Interviewer: One arginine on a target helix stands out at this site: it offers a binder both a positive charge and a long side chain to lie against. The target is a phage tail assembly chaperone-like domain-containing protein, and the stretch modelled may be one domain of it. Numbers simply run along each chain, not by an antibody scheme.
Target sequence: MARYKTVATPDGQTNVEIVGDELAALEASEAAYEAGRVDRAMAVMRDQRNKKLAECDWWSCSDSPTMTDEQTTYRQALRDLPATVPTPPVDDIDAMENWPTWPDKP
Starting nanobody, the first reference: QVQLVESGGGLVQAGGSLRLSCAASGFTLSRYGMAWYRQAPGKEREWVAAIDSSGSTTRYADSVKGRFTISRDNAKNTVYLQMNSLKPEDTAVYYCNVEIEDSYGDFRYYWGQGTQVTVSA

In silico complex, binder last:
């Protein structure tokens, strides 16, 4: 499939077809981005997991009540997510909207 | 001090088996999931397997599924990787890894120094 790039000029914009070595480099970059989709989804999930743990870090402070079993289980489930989640279904947009299944916060 | 020490690597012929160990110290292993990664020369480090804190859930990269088994013995603070039906493509330095929450609420990745696995044709 042909690829085009927009080139800005003083009087406006024009499209130039991408060919040769530039096209090969673009195709390689596109393939590398697609290969990294699973890893990027895992990184986003880890960031969200860390935020969810931060929201309840005060449960473990020395001047707080002892954590309930439900609170302890919730935090442990969050810590375990990288090992327990299914592989991100990156090719299925609807499945990705439901990935991962987060534990219910008590 | 968090420390992870991998062992059990070596030279093996294709089709052979090896068992790697990751001895952990300086933290309570039973509170954390663990993972194995590997890095072949000139390649990026890649995830191989993961196990949750209790050992009840395991996950594997497609390239090793059915051949490798991750397990843990929390009483010994140790994680294992049983590698069967080894192929030359499995040649790499193998690292164990843990994510530990520090006192500031940040997760830190800790890595061992690695153990070399070489699979000859």
């Amino acid at each position: 499939m042909a690829r085009y790039k927009t080139v800005a000029t003083p009087d406006g914009q024009t499209n130039v077809e991408i060919v040769g070595d530039e096209l090969a480099a673009l195709e390689a970059s596109e393939a590398a981005y697609e290969a990294g989709r699973v890893d990027r989804a895992m990184a986003v999930m880890r960031d969200q997991r860390n935020k969810k743990l931060a929201e309840c870090d005060w449960w473990s402070c020395s001047d707080s009540p002892t954590m309930t079993d439900e609170q302890t289980t919730y935090r442990q489930a969050l810590r375990d997510l990288p090992a327990t989640v299914p592989t991100p279904p990156v090719d299925d947009i609807d499945a990705m909207e439901n990935w991962p299944t987060w534990p219910d916060k008590p | 001090q968090v420390q992870l020490v991998e062992s059990g690597g070596g030279l093996v012929q294709a089709g052979g088996s090896l068992r790697l160990s990751c001895a952990a110290s300086g933290f309570t292993l039973s509170r954390y999931g663990m993972a194995w990664y590997r890095q072949a020369p000139g390649k990026e480090r890649e995830w191989v397997a993961a196990i949750d804190s209790s050992g009840s859930t395991t996950r594997y990269a497609d390239s090793v599924k059915g051949r490798f088994t991750i397990s843990r013995d929390n009483a010994k603070n140790t994680v294992y990787l049983q590698m069967n039906s080894l192929k030359p493509e499995d040649t790499a330095v193998y690292y164990c890894n843990v994510e530990i929450e520090d006192s500031y609420g940040d997760f830190r990745y800790y890595w061992g120094q690695g153990t070399q696995v070489t699979v000859s044709a």
That arginine is the target's R46. What meets it, and what surrounds it?

Designer: First, a caution: the structures and the binding verdicts we discuss all come from computation, and none has been measured. In the starting model, the binder's E99, in CDR3, forms salt bridges with target R46 and R49, and Y109 hydrogen-bonds to R46. Nearby, F107 lies against target R49, N50 and L53. CDR2 covers the other side: S53 hydrogen-bonds to target Q76 and D80, while R59 reaches the loop from V85 to T87. In CDR1, R31 uses its backbone to bond Q76, though its positive charge sits close to target R79.

Interviewer: Take R59 in CDR2. Should R to H at position 59 be avoided?

Designer: Yes, predicted binding drops, and the reference stays as it is. R59 packs on target A83, V85 and P86, and its side chain hydrogen-bonds to T87 and to the backbone of V85. With histidine, the model finds no placement it trusts. Histidine is shorter, so it probably cannot cover the same stretch of loop.

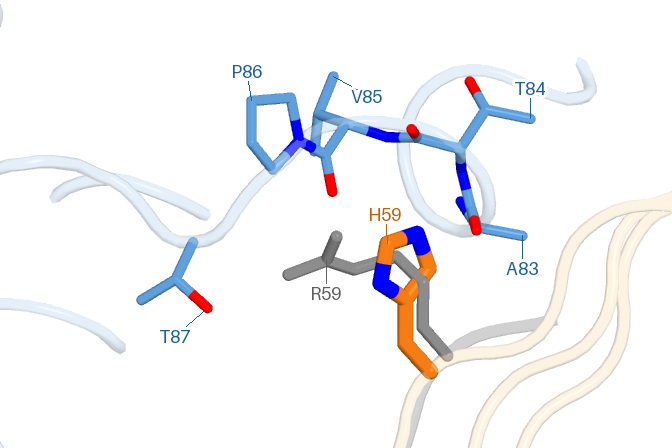
R to H at position 59, with the old side chain in gray, the new one in orange and target residues A83, T84, V85, P86 and T87 in blue. Only one of the repeated predictions is pictured each time, with dashes for its possible hydrogen bonds; the text goes by what most predictions agree on, which may be fewer bonds.

Interviewer: Next, a double variant: R to P at position 31 in CDR1, and S to P at position 53 in CDR2. Is complex formation with the target favoured or disfavoured by this pair?

Designer: Disfavoured, according to the prediction, so the reference is unchanged. Both original residues make backbone hydrogen bonds, R31 to target Q76 and S53 to target D80, and the S53 side chain also bonds both of those residues. The variant yields no reliable pose. Proline lacks a backbone N–H and stiffens a loop, which may disturb either site, but the pair cannot show which replacement does the harm.

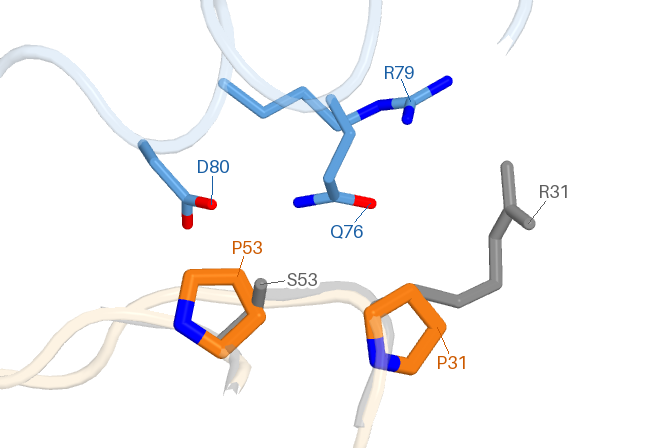
S to P at position 53 and R to P at position 31, laid onto the earlier design's pose, with target residues Q76, R79 and D80.

Interviewer: Back to the target's R46 and its CDR3 partner. Is Y to H at position 109 deleterious to binding of the target?

Designer: No, it is predicted to be advantageous, and this variant becomes the reference. The contacts do not readily explain why. Y109 hydrogen-bonds to target R46, whereas H109 only grazes it. Elsewhere, the binder's F107 gains packing on target R79, which may contribute.

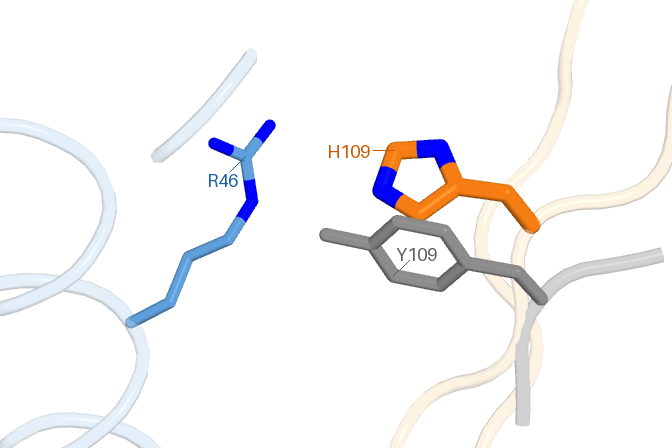
Y to H at position 109, beside target residue R46.

Interviewer: Could you say whether E to V at position 99, also in CDR3, is a favourable change for binding the target?

Designer: Unfavourable, and by a large margin in the prediction; the reference stands. E99 packs on target R46 and forms salt bridges with both R46 and R49. With valine, the model no longer offers a dependable pose. Valine carries no charge, so the likely problem is two arginines left without their acidic partner.

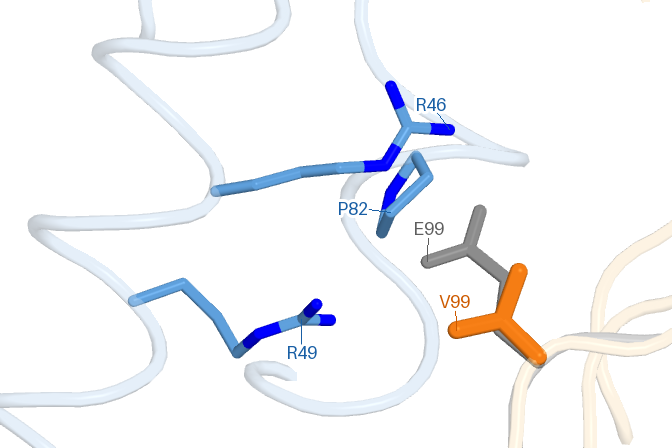
E to V at position 99, laid onto the earlier design's pose, with target residues R46, R49 and P82.

Interviewer: Position 109 now holds histidine. Should H to I at position 109 be avoided?

Designer: Yes, binding is predicted to drop, and histidine stays in the reference. H109 has only a slight contact with target R46, and I109 has no lasting contact with the target at all. Isoleucine is purely hydrophobic, so it probably has little to offer a charged arginine.

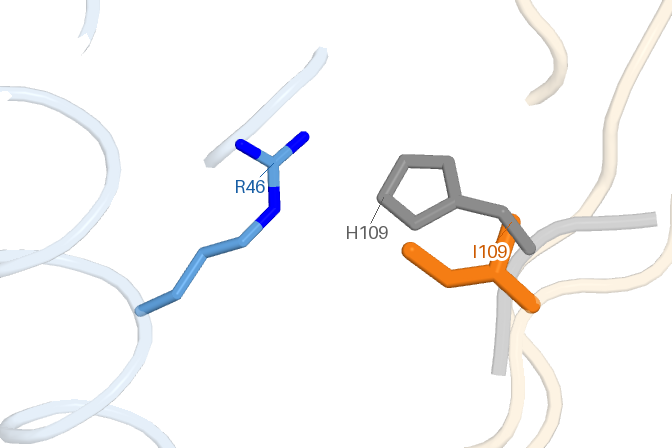
H to I at position 109, beside target residue R46.

Interviewer: Two replacements in CDR2: S to E at position 53 and R to K at position 59. Is complex formation favoured or disfavoured?

Designer: Strongly disfavoured in the prediction, and neither is carried forward. In the reference, S53 hydrogen-bonds to target Q76 and D80, while R59 packs on T84 and P86 and bonds the backbone of V85. The variant has no pose worth reading in detail. E53 would bring a negative charge towards the acidic D80, a plausible source of trouble, but the contribution of K59 cannot be separated from it.

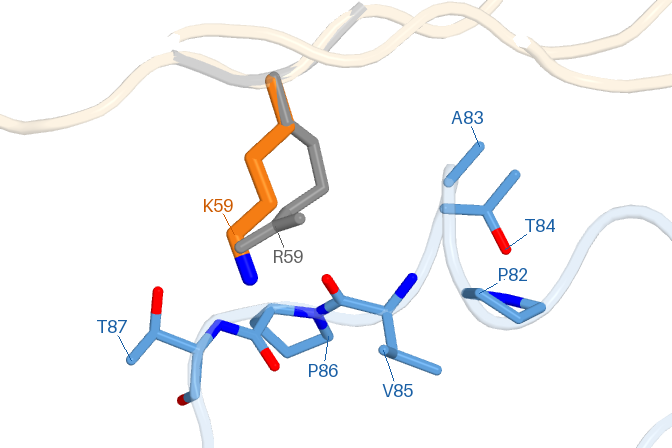
R to K at position 59, laid onto the earlier design's pose, with target residues P82, A83, T84, V85, P86 and T87.

Interviewer: Now R to S at position 31 in CDR1, together with I to V at position 51 in CDR2. Is this pair deleterious to binding of the target?

Designer: No, the pair is predicted to be advantageous, and both replacements enter the reference. R31 bonds target Q76 through its backbone while holding its positive charge near R79. S31 keeps the backbone bond to Q76 and adds one to R79. At position 51, contact with target A83 is marginal before and after. R59 loses its packing on T84. Removing the clash of like charges near R79 is a reasonable explanation, although the pair does not isolate it.

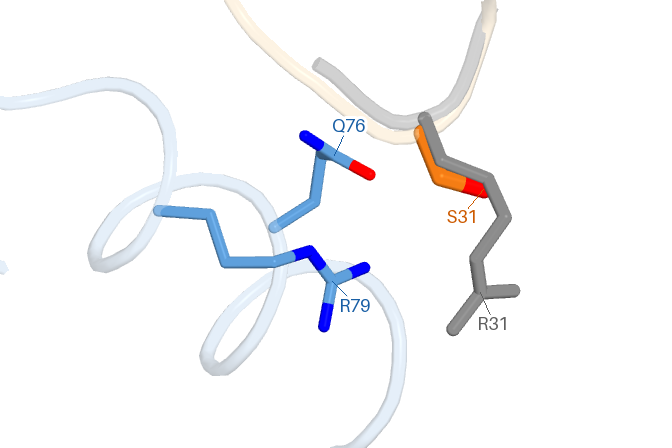
R to S at position 31, with target residues Q76 and R79.

Interviewer: Could you say whether F to L at position 107, in CDR3, is a favourable change for binding the target?

Designer: Favourable, by the prediction, and leucine joins the reference. F107 packs on target R49, N50, L53 and R79. L107 still packs on R49, L53 and R79, and its backbone now hydrogen-bonds to N50. R59 also gains a hydrogen bond to T87, but loses packing on A83; D52 loses packing on T84, and E101 no longer sits near the like-charged D57. Leucine's smaller hydrophobic side chain may simply fit better here.

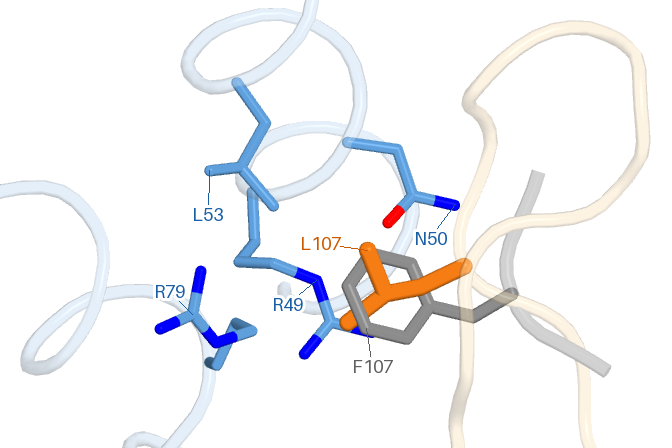
F to L at position 107, with target residues R49, N50, L53 and R79.

Interviewer: Staying there, should L to N at position 107 be avoided?

Designer: Yes, predicted binding falls sharply, so leucine remains. N107 packs on and hydrogen-bonds to target N50, but loses L107's packing on R49, L53 and R79. S31 also loses its backbone bond to R79. E101 gains salt bridges with target R75 and R79, and R59 packs on A83, yet these do not rescue the variant. A polar side chain is probably a poor match for the hydrophobic L53.

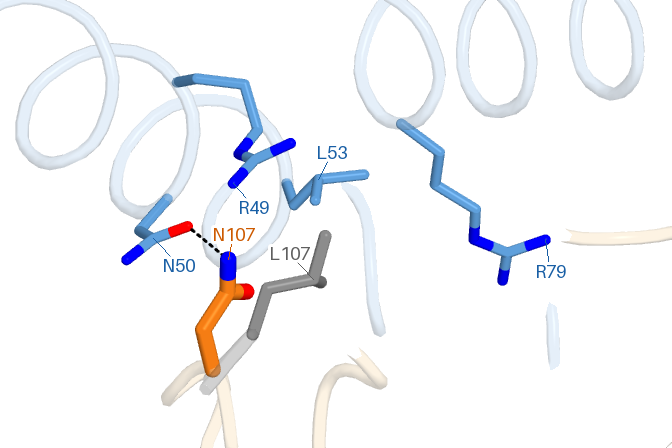
L to N at position 107, with target residues R49, N50, L53 and R79.

Interviewer: In CDR1, is complex formation favoured or disfavoured by G to S at position 33?

Designer: Neither; the prediction is essentially unchanged, and the reference keeps glycine. G33 makes only slight contact with target D80, while S33 hydrogen-bonds to it. R59 also gains packing on target A83 and T84. The contacts do not explain why these additions bring no predicted benefit.

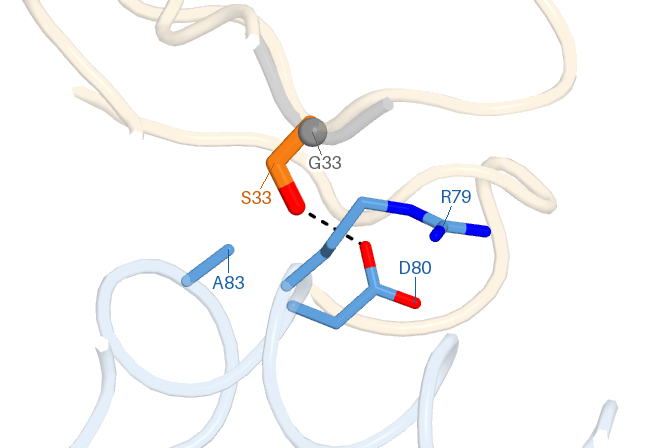
G to S at position 33, with target residues R79, D80 and A83.

Interviewer: Another double variant: S to K at position 31 in CDR1 and S to N at position 53 in CDR2. Is it deleterious to binding of the target?

Designer: Yes, severely so in the prediction, and the reference is kept. The modelled binder settles in a different pose. S31's backbone bonds to target Q76 and R79 are gone, and K31 merely brushes D94. N53 keeps no stable contact, where S53 had bonded Q76 and D80. Lysine would restore a positive charge beside R79, which may disfavour the original pose, but either replacement could be responsible.

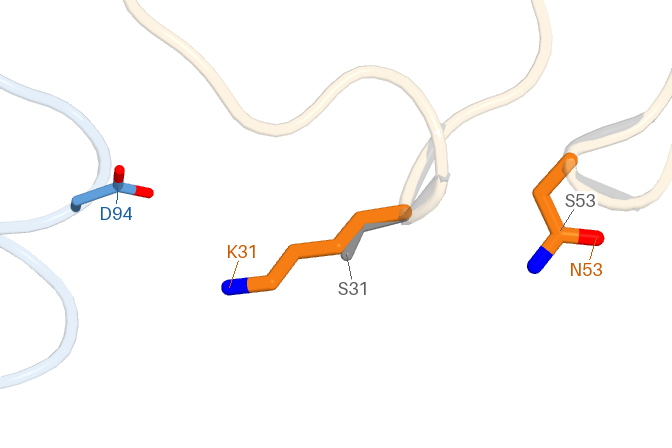
S to K at position 31 and S to N at position 53, with the old binder laid onto the new pose and target residue D94 drawn.

Interviewer: In CDR3, E to D at position 99 comes with L to F at position 107. Could you say whether this is a favourable change for binding the target?

Designer: Unfavourable, with a large predicted loss; both original residues stay. E99 supplies the salt bridges to target R46 and R49, and L107 packs on R49, L53 and R79. The variant gives no pose firm enough to interpret. An earlier reference carried F107, so suspicion falls on the shorter acid D99, but the pair cannot settle the matter.

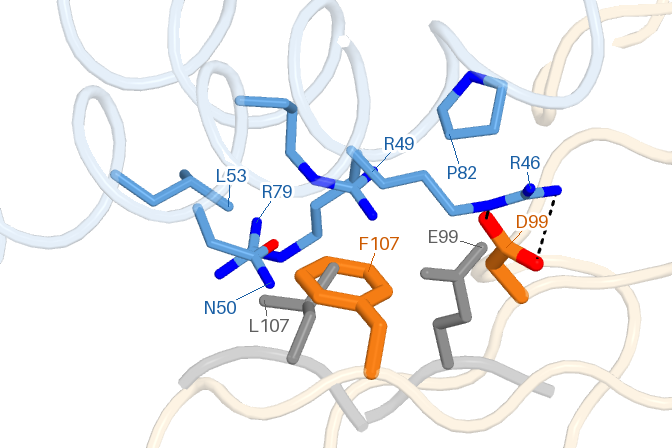
L to F at position 107 and E to D at position 99, with target residues R46, R49, N50, L53, R79 and P82.

Interviewer: Should G to K at position 33, in CDR1, be avoided?

Designer: Yes, binding is predicted to drop steeply, and glycine stays. G33 only just reaches target D80, and the lysine variant has no convincing pose. Charge alone does not account for this, since lysine and D80 are opposites. Size is the likelier obstacle, as the small serine is tolerated at the same position.

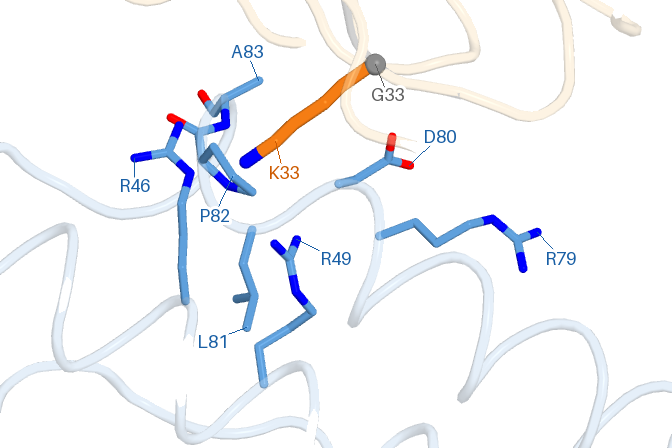
G to K at position 33, laid onto the earlier design's pose, with target residues R46, R49, R79, D80, L81, P82 and A83.

Interviewer: S to K at position 31 again, now paired with E to L at position 99. Is complex formation favoured or disfavoured?

Designer: Strongly disfavoured, the prediction says, and the reference does not move. S31 contributes backbone bonds to target Q76 and R79, and E99 the salt bridges to R46 and R49. No trustworthy arrangement emerges for the variant. The charge changes at both positions look unhelpful beside target arginines, but their separate effects remain unknown.

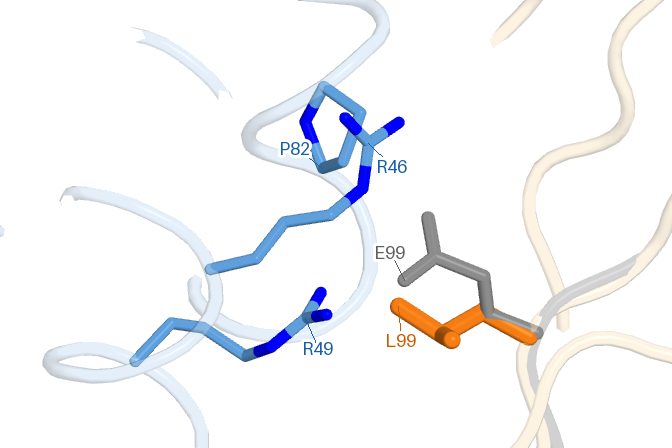
E to L at position 99, laid onto the earlier design's pose, with target residues R46, R49 and P82.

Interviewer: Beside it in CDR1, is Y to R at position 32 deleterious to binding of the target?

Designer: Yes, strongly deleterious in the prediction, so tyrosine stays. Y32 packs on target R79, whereas R32 places a like charge close to it, and that repulsion is the probable cause. S31 loses its backbone bond to R79, and L107 loses its own to N50. New packing by D52 on target T84 and by R59 on A83 does not compensate.

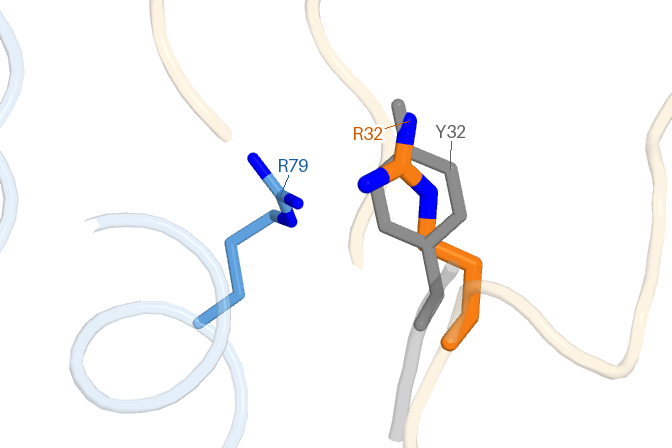
Y to R at position 32, beside target residue R79.

Interviewer: E to V at position 99 returns, this time on the newer reference. Could you say whether it is a favourable change for binding the target?

Designer: Unfavourable, again with a large predicted loss, and glutamate is retained. E99 still packs on target R46 and bridges R46 and R49, and the valine variant still has no pose to rely on. The altered surroundings do not remove the apparent need for a negative charge.

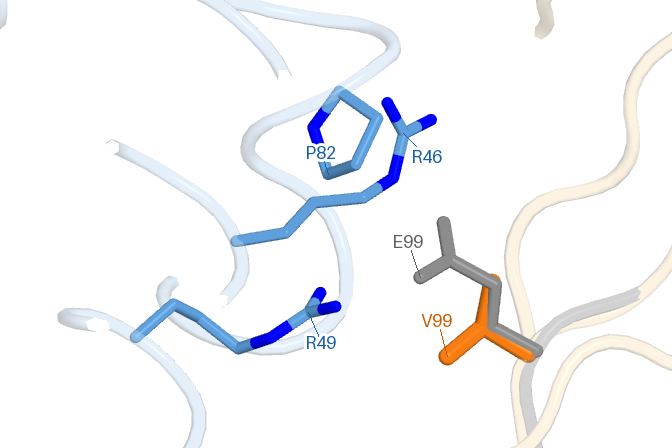
E to V at position 99 on the newer reference, laid onto the earlier design's pose, with target residues R46, R49 and P82.

Interviewer: Should L to A at position 107 in CDR3 be avoided?

Designer: Yes, predicted binding drops heavily, and leucine remains. L107 packs on target R49, L53 and R79 and bonds N50 through its backbone. A107 has only faint contact with R49 and N50. R59 loses its bond to T87 as well. E101 gains salt bridges with R75 and R79, and D52 packs on T84, without rescuing the variant. Alanine is probably too small to fill the space.

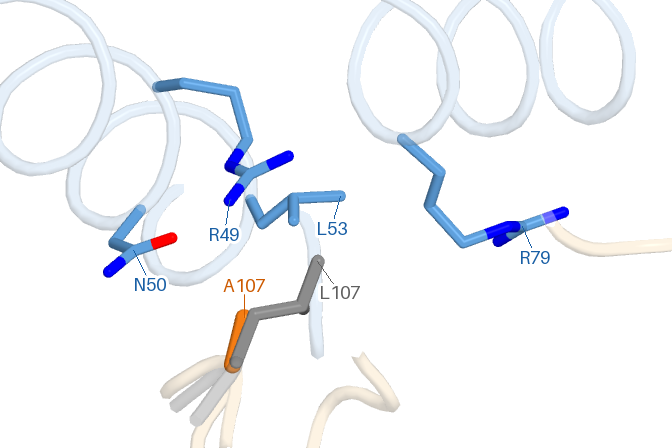
L to A at position 107, with target residues R49, N50, L53 and R79.

Interviewer: In CDR2, is complex formation favoured or disfavoured by S to G at position 53?

Designer: Strongly disfavoured by the prediction; serine stays in the reference. G53 keeps the backbone bond to target D80 but has no side chain to replace serine's hydrogen bonds to Q76 and D80, the likeliest reason for the loss. L107 also shifts, packing on N50 but losing its backbone bond there and its packing on R79. R59 gains packing on A83.

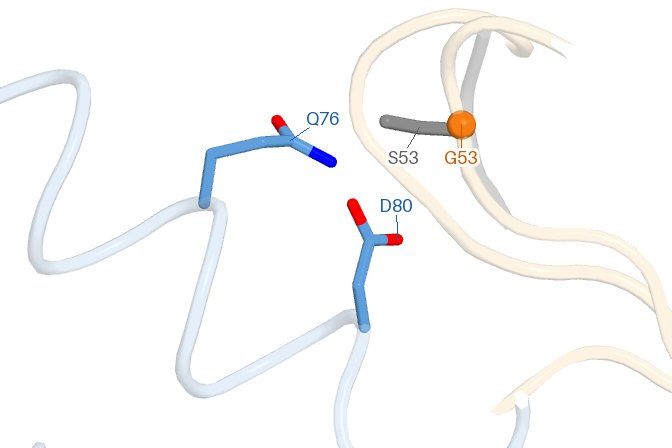
S to G at position 53, with target residues Q76 and D80.

Interviewer: Is S to N at position 31, in CDR1, deleterious to binding of the target?

Designer: No, it is predicted to be neutral, and the reference keeps serine. N31 makes the same backbone hydrogen bonds to target Q76 and R79. Because the backbone makes these contacts, exchanging one small, uncharged polar side chain for another plausibly matters little.

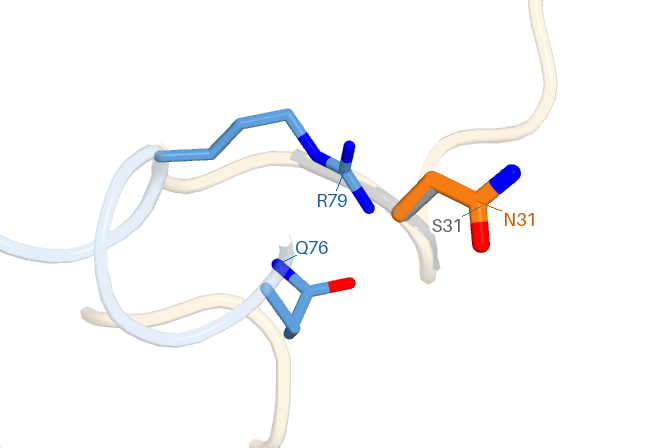
S to N at position 31, with target residues Q76 and R79.

Interviewer: Which design stands at the end?

Designer: The reference carrying S31, V51, L107 and H109. It is predicted to bind far better than the starting nanobody, and its modelled interface is confident, though real binding remains unknown.
Final design: QVQLVESGGGLVQAGGSLRLSCAASGFTLSSYGMAWYRQAPGKEREWVAAVDSSGSTTRYADSVKGRFTISRDNAKNTVYLQMNSLKPEDTAVYYCNVEIEDSYGDLRHYWGQGTQVTVSA

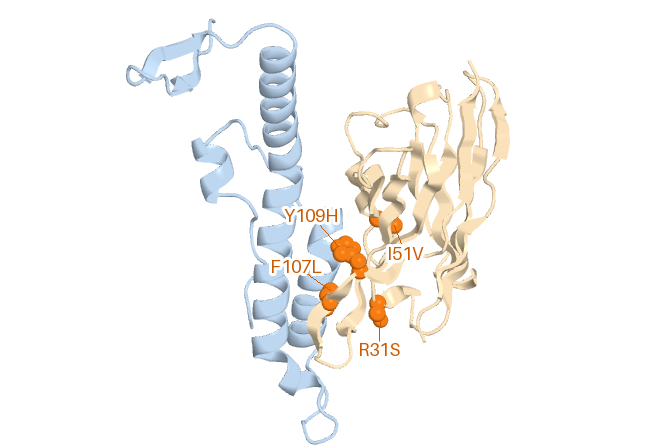
The whole final complex, with the target in pale blue, the binder in pale orange and the side chains that differ from the start as orange spheres.

Interviewer: What, then, does this target want from a binder?

Designer: The predictions favor an acid facing target R46 and R49. Glutamate at position 99 fills that role, and valine fails there twice; aspartate and leucine fail only in pairs, so their own effects are less certain. Position 107 wants a hydrophobic side chain of sufficient size against R49, L53 and R79: leucine is preferred to phenylalanine, while alanine and asparagine do badly.

At position 53, serine's small hydroxyl side chain suits target Q76 and D80. Glycine loses those side-chain bonds; proline, glutamate and asparagine also fare poorly, but only alongside other replacements. At position 59, a long arginine suits the loop from P82 to T87. Histidine is worse, and lysine is unproven because it was tried only in a pair.

Near target R79, avoid added positive charge. Tyrosine at position 32 is strongly preferred to arginine. Serine or asparagine suits position 31, where lysine appears only in failing pairs, and the gain on replacing arginine is shared with the change at position 51. Position 33 should stay small: glycine and serine are equivalent, and lysine is not tolerated. Histidine is the best of the three residues tried at position 109, though its contacts do not show why.

Finally, a new contact is no guarantee of improvement. Several variants gain hydrogen bonds or salt bridges and are still predicted to bind no better, or much worse, so protect the central contacts first.